# Designing a nanobody against an Aurunvirus tail assembly chaperone

The target is the Aurunvirus tail assembly chaperone, or possibly one domain of it: MATSKMTRSSVEETAAAEVNNGFDFGEPEVVPVEIATGKFLYLKEPCADDLMAIAAINDDQKLTEIEATLQTICILHSPEVGGKKLSMRDAKRLTARHLKKIGEAMSVLLGSDE

The starting nanobody, numbered sequentially along the chain like the target: QVQLQESGGGLVQPGGSLRLSCAASGRTLSLLITSWFRQAPGKEREFVATANGVSGSTFYADSVQGRFTVSRDNAKNTVYLQMNSLKPEDTAVYYCAIRSILSIFGEYEYWGQGTQVTVSS

In silico complex, binder last:
Amino acid sequence: MATSKMTRSSVEETAAAEVNNGFDFGEPEVVPVEIATGKFLYLKEPCADDLMAIAAINDDQKLTEIEATLQTICILHSPEVGGKKLSMRDAKRLTARHLKKIGEAMSVLLGSDE
Amino acid sequence: QVQLQESGGGLVQPGGSLRLSCAASGRTLSLLITSWFRQAPGKEREFVATANGVSGSTFYADSVQGRFTVSRDNAKNTVYLQMNSLKPEDTAVYYCAIRSILSIFGEYEYWGQGTQVTVSS
């Protein structure tokens, strides 16, 4: 299975620049996930802050595995221009088939040894 | 390809110590969660300890808390399980396993072949 990465730009770059004027590392790459015919969710390459948040989710012994998975997906979700950020309420509506496809895409966000 | 090789098992008397090693090749452990599991004959595989390669956190099953310590050597791409105050009920085949912090449902992707630990007089 091949998954391509893409980068979004423009308005999002302006908002990011407000946080730190010293460095511009460019936009994170984005991986599309076709969850149904013609319907996509986009997942961003995690930055260091995202990785720390996800590590904390994995360390939280009070979370079930599915809760941890959904929270991780919400962190990685990259909304389309004009779209909304995936919330936990919305993520709980994902089916097992959706989660399987999302999981396959997530496996390439940190690099694959294949 | 990813490969995990456990070593360091053996026969030891009650109260003794062993250090198990889990050496990985084909993938760095720094962004992964590495866990130790064990399986005694006729029993289900059970969780022993975990090391989060991103956060540095460690967690232990209640039965081994205070006796076992997991640690990492990033230069050797190896995770260790130091087992002290061993008891006969610690007798089992010990496995290491890894998963991505992004893996869904906490599923482990790769497993070692196991190393036998026997605690007996």
């Amino acid at each position: 299975m091949a998954t391509s990465k893409m980068t979004r730009s423009s308005v999002e770059e302006t908002a990011a620049a407000e946080v730190n004027n010293g460095f511009d590392f460019g936009e994170p790459e984005v991986v599309p996930v076709e969850i149904a015919t013609g319907k996509f969710l986009y997942l961003k390459e995690p930055c260091a802050d995202d990785l720390m948040a996800i590590a904390a989710i994995n360390d939280d012994q009070k979370l079930t595995e599915i809760e941890a998975t959904l929270q991780t997906i919400c962190i990685l979700h990259s909304p389309e221009v004009g779209g909304k950020k995936l919330s936990m309420r919305d993520a709980k509506r994902l089916t097992a088939r959706h989660l399987k496809k999302i999981g396959e895409a997530m496996s390439v966000l940190l690099g694959s040894d294949e | 390809q990813v490969q995990l090789q456990e070593s360091g098992g053996g026969l030891v008397q009650p109260g003794g110590s062993l250090r198990l090693s889990c050496a990985a090749s084909g993938r760095t452990l720094s962004l992964l969660i590495t866990s130790w599991f064990r399986q005694a004959p006729g029993k289900e595989r059970e969780f022993v300890a975990t090391a989060n390669g991103v956060s540095g956190s460690t967690f232990y099953a209640d039965s081994v808390q205070g006796r076992f310590t997991v640690s990492r050597d990033n230069a050797k791409n190896t995770v260790y399980l130091q087992m002290n105050s061993l008891k006969p009920e610690d007798t089992a085949v010990y496995y290491c396993a890894i998963r991505s912090i992004l893996s869904i449902f906490g599923e482990y992707e790769y497993w070692g072949q196991g190393t036998q630990v026997t605690v007996s007089s």

Every structure and outcome here is a computed prediction, and none has been measured in an experiment.

## The edge of CDR2

Round 1. The binder's S57, in CDR2, hydrogen-bonds to target D59. What does S57->K do?

Result: It ranks higher than the starting design and becomes the current lead. The lysine packs against target D59 in place of the hydrogen bond, and binder N52 now packs there too. A positive charge near an aspartate may help, though no salt bridge appears.

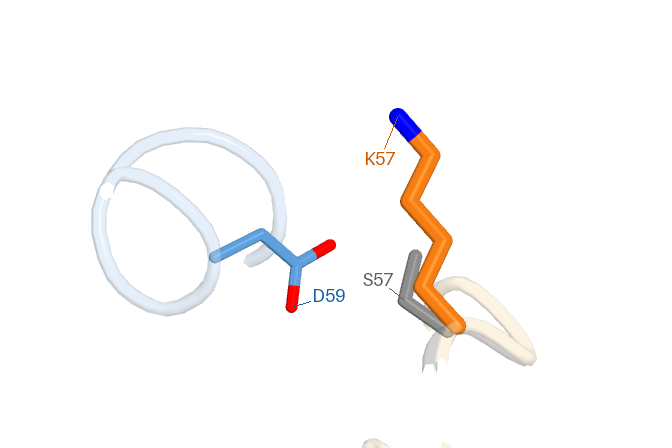
S57->K beside target D59, with the old side chain gray, the new one orange and target residues blue. Dashes in these pictures mark polar contacts in a single prediction; the text counts only contacts that most of the models share.

## CDR3 and the target's helices

Round 2. In CDR3, binder I104 rests on target T69, G103 and M106. How does I104->P fare?

Result: The mutation is predicted to be harmless, and the lead is unchanged. Proline touches only target G103, so a compact nonpolar residue seems to be enough here.

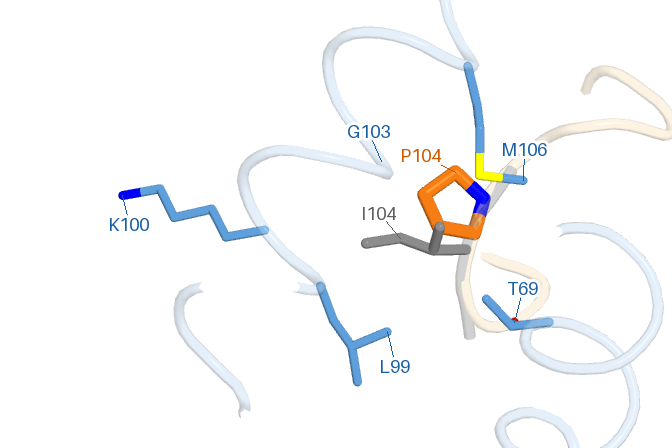
I104->P near target T69, G103 and M106.

Round 3. Binder L102, also in CDR3, packs among target I54, L76, M106, L109 and L110. What follows from L102->R?

Result: The design ranks far lower, with no reliable binding pose. The surrounding target side chains are all hydrophobic, and burying a charge among them is probably costly.

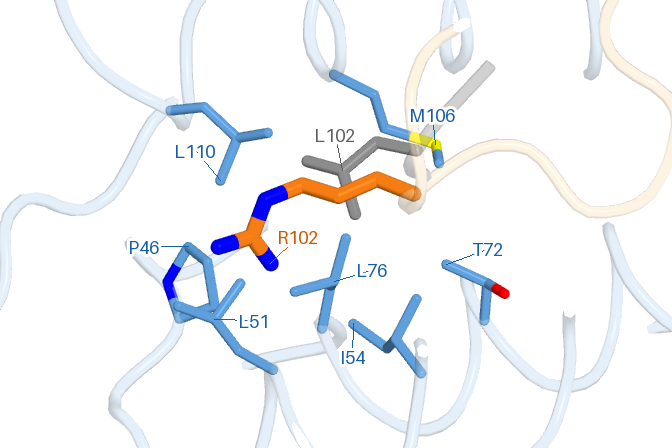
L102->R laid onto the earlier pose, among target I54, L76, M106 and L110.

## CDR1 and the target's tail

Round 4. Binder R27, in CDR1, forms a salt bridge with target D113 in the starting design but only grazes D113 and E114 in the current lead. What about R27->N?

Result: It is predicted to be very harmful. Asparagine brushes target S112 and E114. Such faint contacts do not explain so large a drop, although losing a positive charge near the acidic tail may contribute.

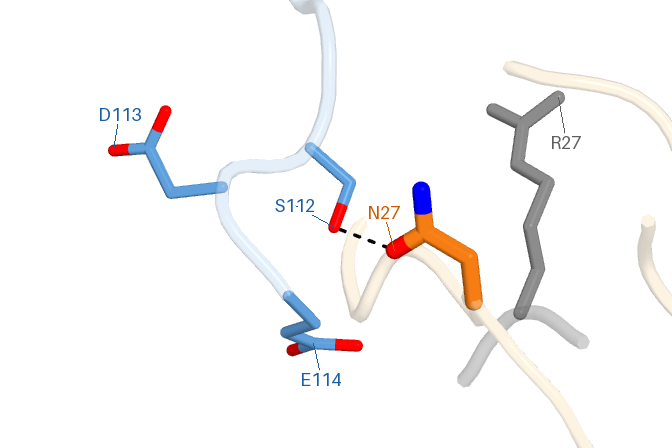
R27->N near target S112, D113 and E114.

## Around the target's acidic loop

Round 5. Binder G106, in CDR3, makes only glancing contact with target E65. What does G106->R bring?

Result: This design ranks higher and becomes the current lead, carrying both K57 and R106. The arginine hydrogen-bonds to the backbone of target I57, D60 and L63 and packs on E65, while binder L31 gains contact with target L110. Arginine's length and spread of hydrogen-bond donors probably let it tie into a backbone that glycine cannot reach.

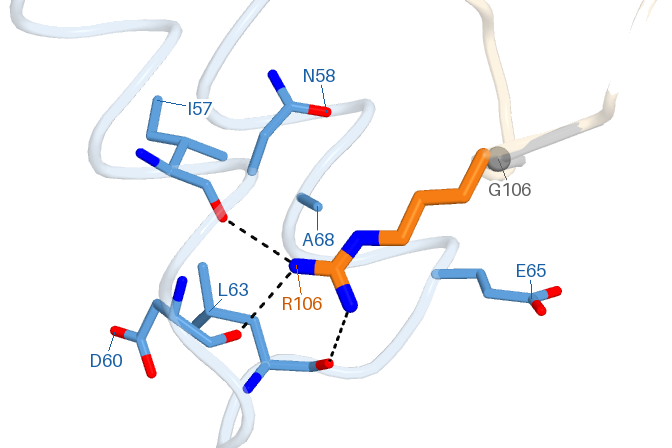
G106->R beside target I57, D60, L63 and E65.

Round 6. With R106 in place, binder K57 still packs on target D59. How does the reversal K57->S compare?

Result: It ranks about level with the lead, which keeps K57. Serine recovers its hydrogen bond to target D59. Either residue serves in this background, so the lysine's earlier advantage may depend on the rest of the design.

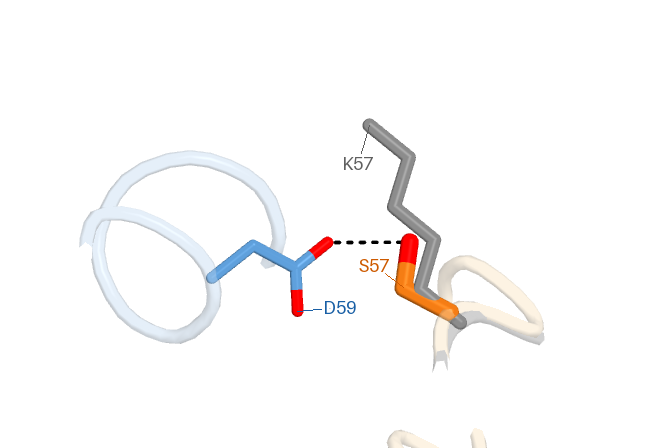
K57->S next to target D59.

## The nonpolar contacts of CDR3 and CDR1

Round 7. Binder F105, in CDR3, packs on target I66 and L99, and its backbone hydrogen-bonds to T69. What happens with F105->L?

Result: The swap is predicted to be harmless, and F105 stays. Leucine keeps the backbone bond and the contact with target I66, and touches E65 instead of L99. A sizeable hydrophobic side chain seems sufficient, with or without a ring.

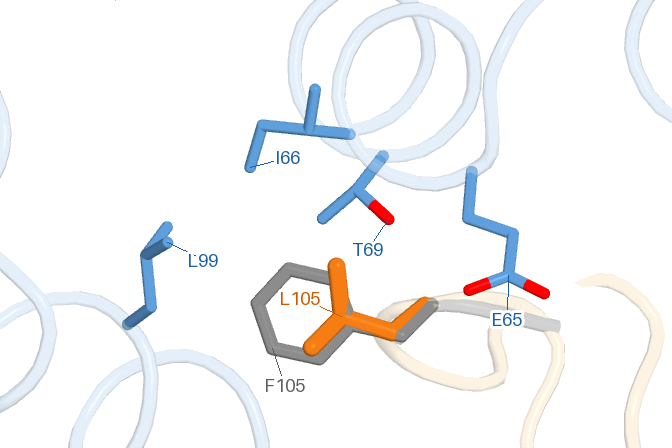
F105->L among target E65, I66, T69 and L99.

Round 8. In CDR1, binder I33 lies against target N58. What is the effect of I33->A?

Result: The design ranks far below the lead, and its placement on the target becomes uncertain. Isoleucine's branched, nonpolar shape may support target N58 or the neighbouring binder loops in a way a methyl group cannot.

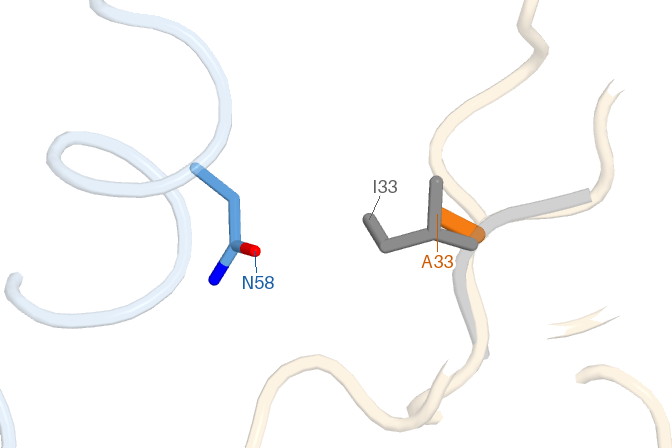
I33->A laid onto the earlier pose, beside target N58.

## CDR1's margin and CDR2's polar contacts

Round 9. Binder T28, in CDR1, has no lasting contact with the target. What does T28->N change?

Result: The ranking barely moves, and the lead stands. Asparagine finds no steady partner either, though binder R27 now packs on target D113. Position 28 appears to lie outside the working interface.

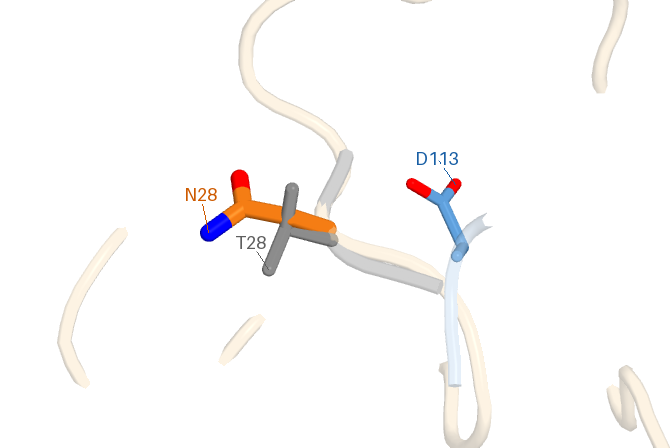
T28->N, with target D113 nearby.

Round 10. Binder S55, in CDR2, hydrogen-bonds to target D59. How does S55->Y do?

Result: It is predicted to be very harmful, leaving no dependable pose. Tyrosine retains a hydroxyl but carries it at the far end of a bulky ring, probably too far out to replace serine's close bond.

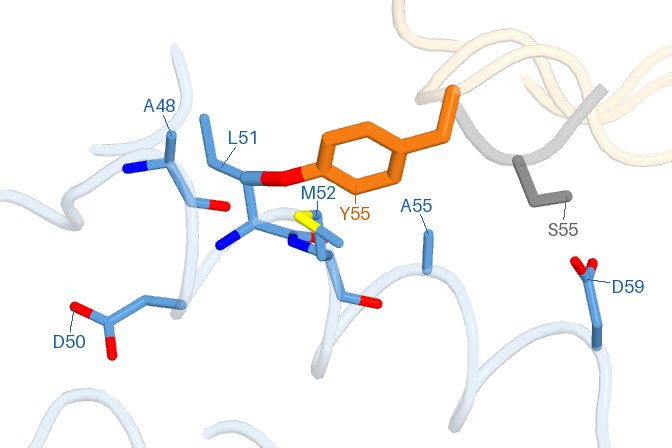
S55->Y near target L51, M52, A55 and D59.

Round 11. Binder N52, also in CDR2, hydrogen-bonds to the backbone of target A55 and to D59, on which it also packs. What comes of N52->T?

Result: The variant ranks much lower, and no convincing complex emerges. Threonine is polar too, but its shorter, branched side chain probably cannot bridge these partners as the amide does.

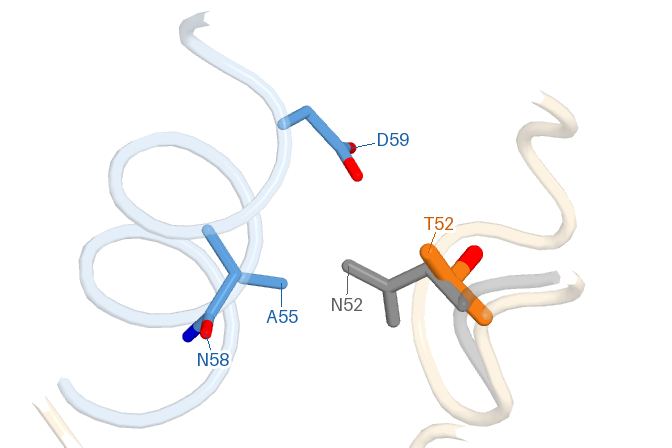
N52->T laid onto the earlier pose, by target A55, N58 and D59.

Round 12. Back in CDR1, binder T28 still makes no steady target contact. What about T28->A?

Result: This is predicted to be harmless, and the lead keeps threonine. Alanine also stays clear of the target. As with asparagine, there seems to be no interaction to lose.

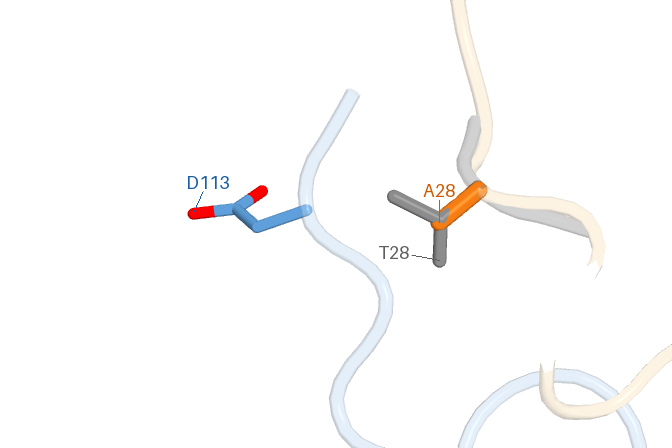
T28->A in the vicinity of target D113.

Round 13. Binder S55 offers its hydroxyl to target D59. Where does S55->I land?

Result: It ranks far lower and has no well-defined pose. Isoleucine cannot donate a side-chain hydrogen bond and, like tyrosine, is larger than serine. Together they suggest that this spot needs a small donor.

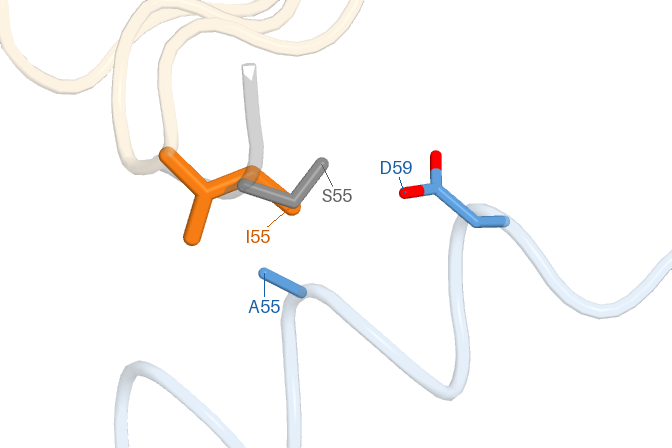
S55->I beside target A55 and D59.

## Along CDR3

Round 14. Binder I104 packs on target T69, G103 and M106. What does I104->H do?

Result: The mutation is predicted to be strongly harmful. Histidine hydrogen-bonds to target N58 and packs on A68 and T69, leaving G103 and M106, while binder F105 loses target L99. Since proline is tolerated, the trouble is probably a larger, polar ring that shifts the loop. A new hydrogen bond does not guarantee a gain.

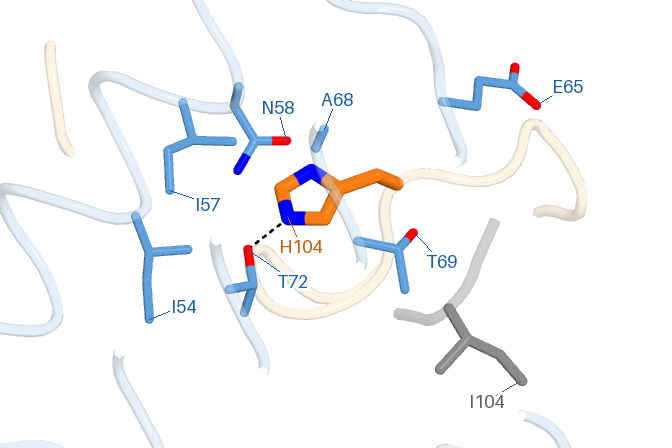
I104->H near target N58, A68 and T69, with the old binder laid onto the new pose.

Round 15. Binder F105 lies on target I66 and L99, with a backbone bond to T69. How does F105->T compare?

Result: It ranks far beneath the lead. Threonine only skims target E65, and other contacts rearrange. Binder I104 takes over the backbone bond to target T69, and binder R106 bonds to target N58 while losing the backbone of I57. Binder L31 also loses target L110, and binder L102 loses target L109. Given that leucine is accepted, hydrophobic bulk here probably keeps CDR3 seated.

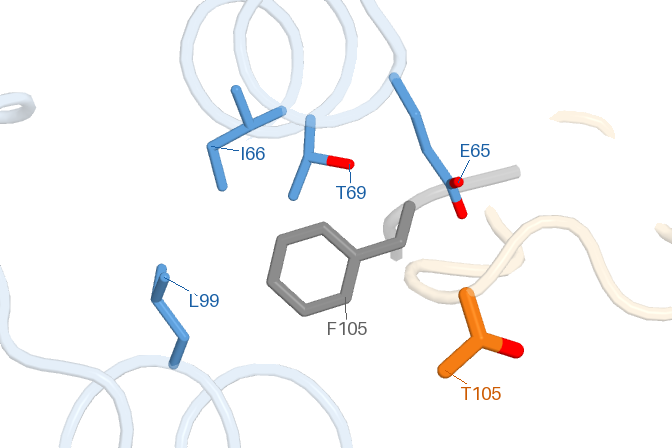
F105->T near target E65, I66, T69 and L99.

Round 16. Binder E107, in CDR3, has no consistent target partner. What does the charge reversal E107->R do?

Result: It ranks about the same and is not carried forward. This arginine makes no steady contact, unlike its neighbour R106, which suggests that placement matters more than added positive charge.

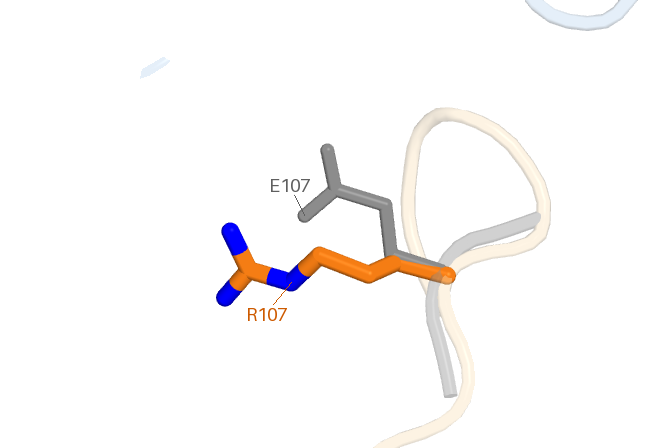
E107->R, with no target residue close enough to be drawn.

## Around target N58

Round 17. Binder R99, near the start of CDR3, hydrogen-bonds to target N58. What follows from R99->T?

Result: The change is predicted to be very harmful, and the binder has no trustworthy pose. Threonine is probably too short to reach target N58, and arginine may also help shape the loop.

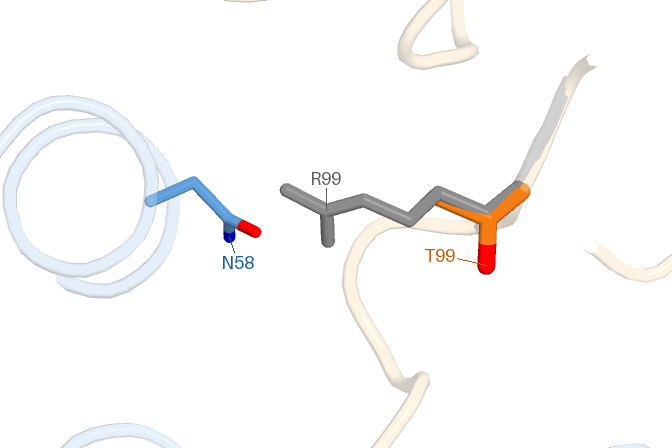
R99->T laid onto the earlier pose, near target N58.

Round 18. From CDR1, binder I33 packs on that same target N58. How does I33->K fare?

Result: It ranks much lower, with the binding arrangement unresolved. Lysine restores the bulk that alanine lacks, but it is flexible and charged. The two outcomes suggest that both size and nonpolar character matter.

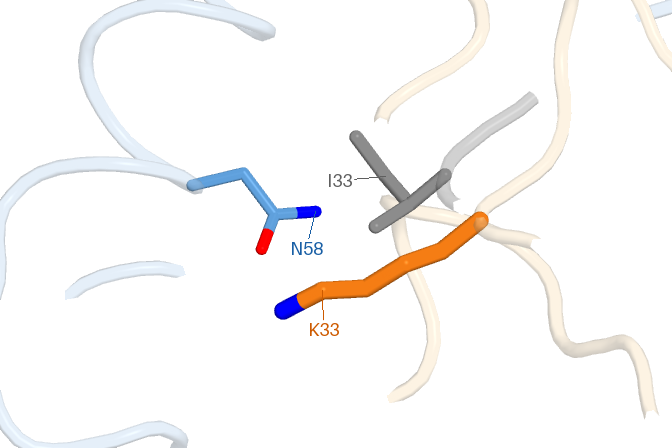
I33->K beside target N58.

## The hydrophobic pocket

Round 19. In the current lead, binder L102 packs on target I54, L76, L109 and L110. What happens with L102->N?

Result: The design ranks lower, so leucine stays. Asparagine hydrogen-bonds to the backbone of target M106 and packs on M106 and L110, but leaves I54, L76 and L109. Binder I101 gains target L51, while binder L31 loses target L110. A neutral amide of about leucine's size seems less disruptive than arginine, yet its hydrogen bond apparently cannot repay the lost hydrophobic packing.

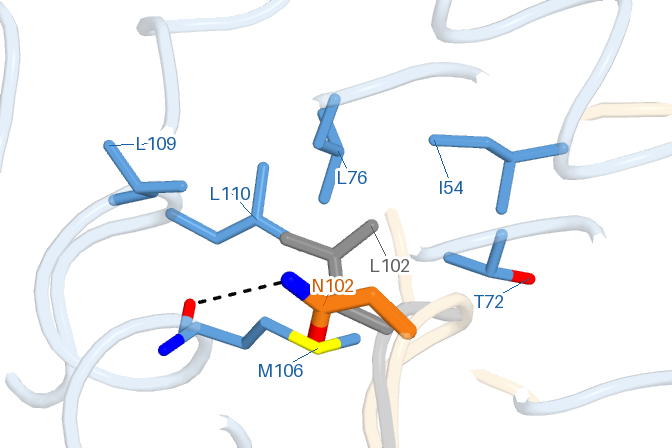
L102->N among target I54, L76, M106, L109 and L110.

## What the target asks of a binder

The best design carries S57->K + G106->R, ranks far higher than the start and has a confidently predicted interface: QVQLQESGGGLVQPGGSLRLSCAASGRTLSLLITSWFRQAPGKEREFVATANGVSGKTFYADSVQGRFTVSRDNAKNTVYLQMNSLKPEDTAVYYCAIRSILSIFREYEYWGQGTQVTVSS

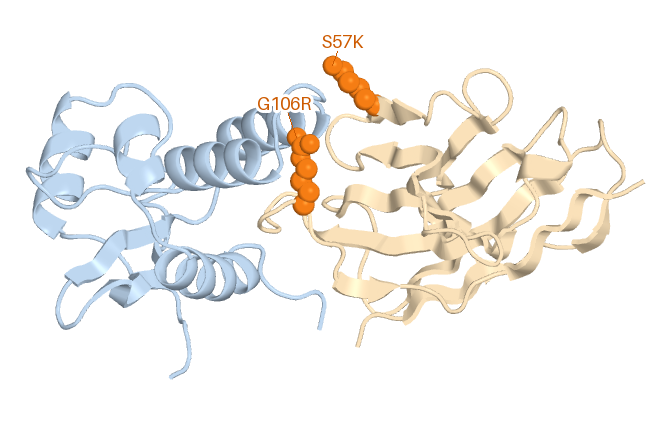
The final complex, with the target pale blue, the binder pale orange and the side chains that differ from the start as orange spheres.

On the target's helices, the predictions favor nonpolar side chains from CDR3. Binder position 102 does best with leucine in the pocket of target I54, L76, L109 and L110. Position 105 needs a large hydrophobe, phenylalanine or leucine, against target I66, and position 104 accepts isoleucine or proline near target G103.

Around target N58 and D59, they favor closely fitted partners. Binder I33 packs on target N58 and binder R99 hydrogen-bonds to it, while binder N52 and the small S55 bond to target D59. Arginine at binder position 106 is predicted to help, reaching the backbone of target I57, D60 and L63. Binder R27 is also worth keeping, though its contacts do not show why.

Binder positions 28 and 107 tolerate the changes tried, and 57 takes lysine or serine once R106 is present. The predictions argue against polar or charged residues at binder positions 102, 104 and 105, bulk at 55, a small or charged residue at 33, and shorter side chains at 52 and 99.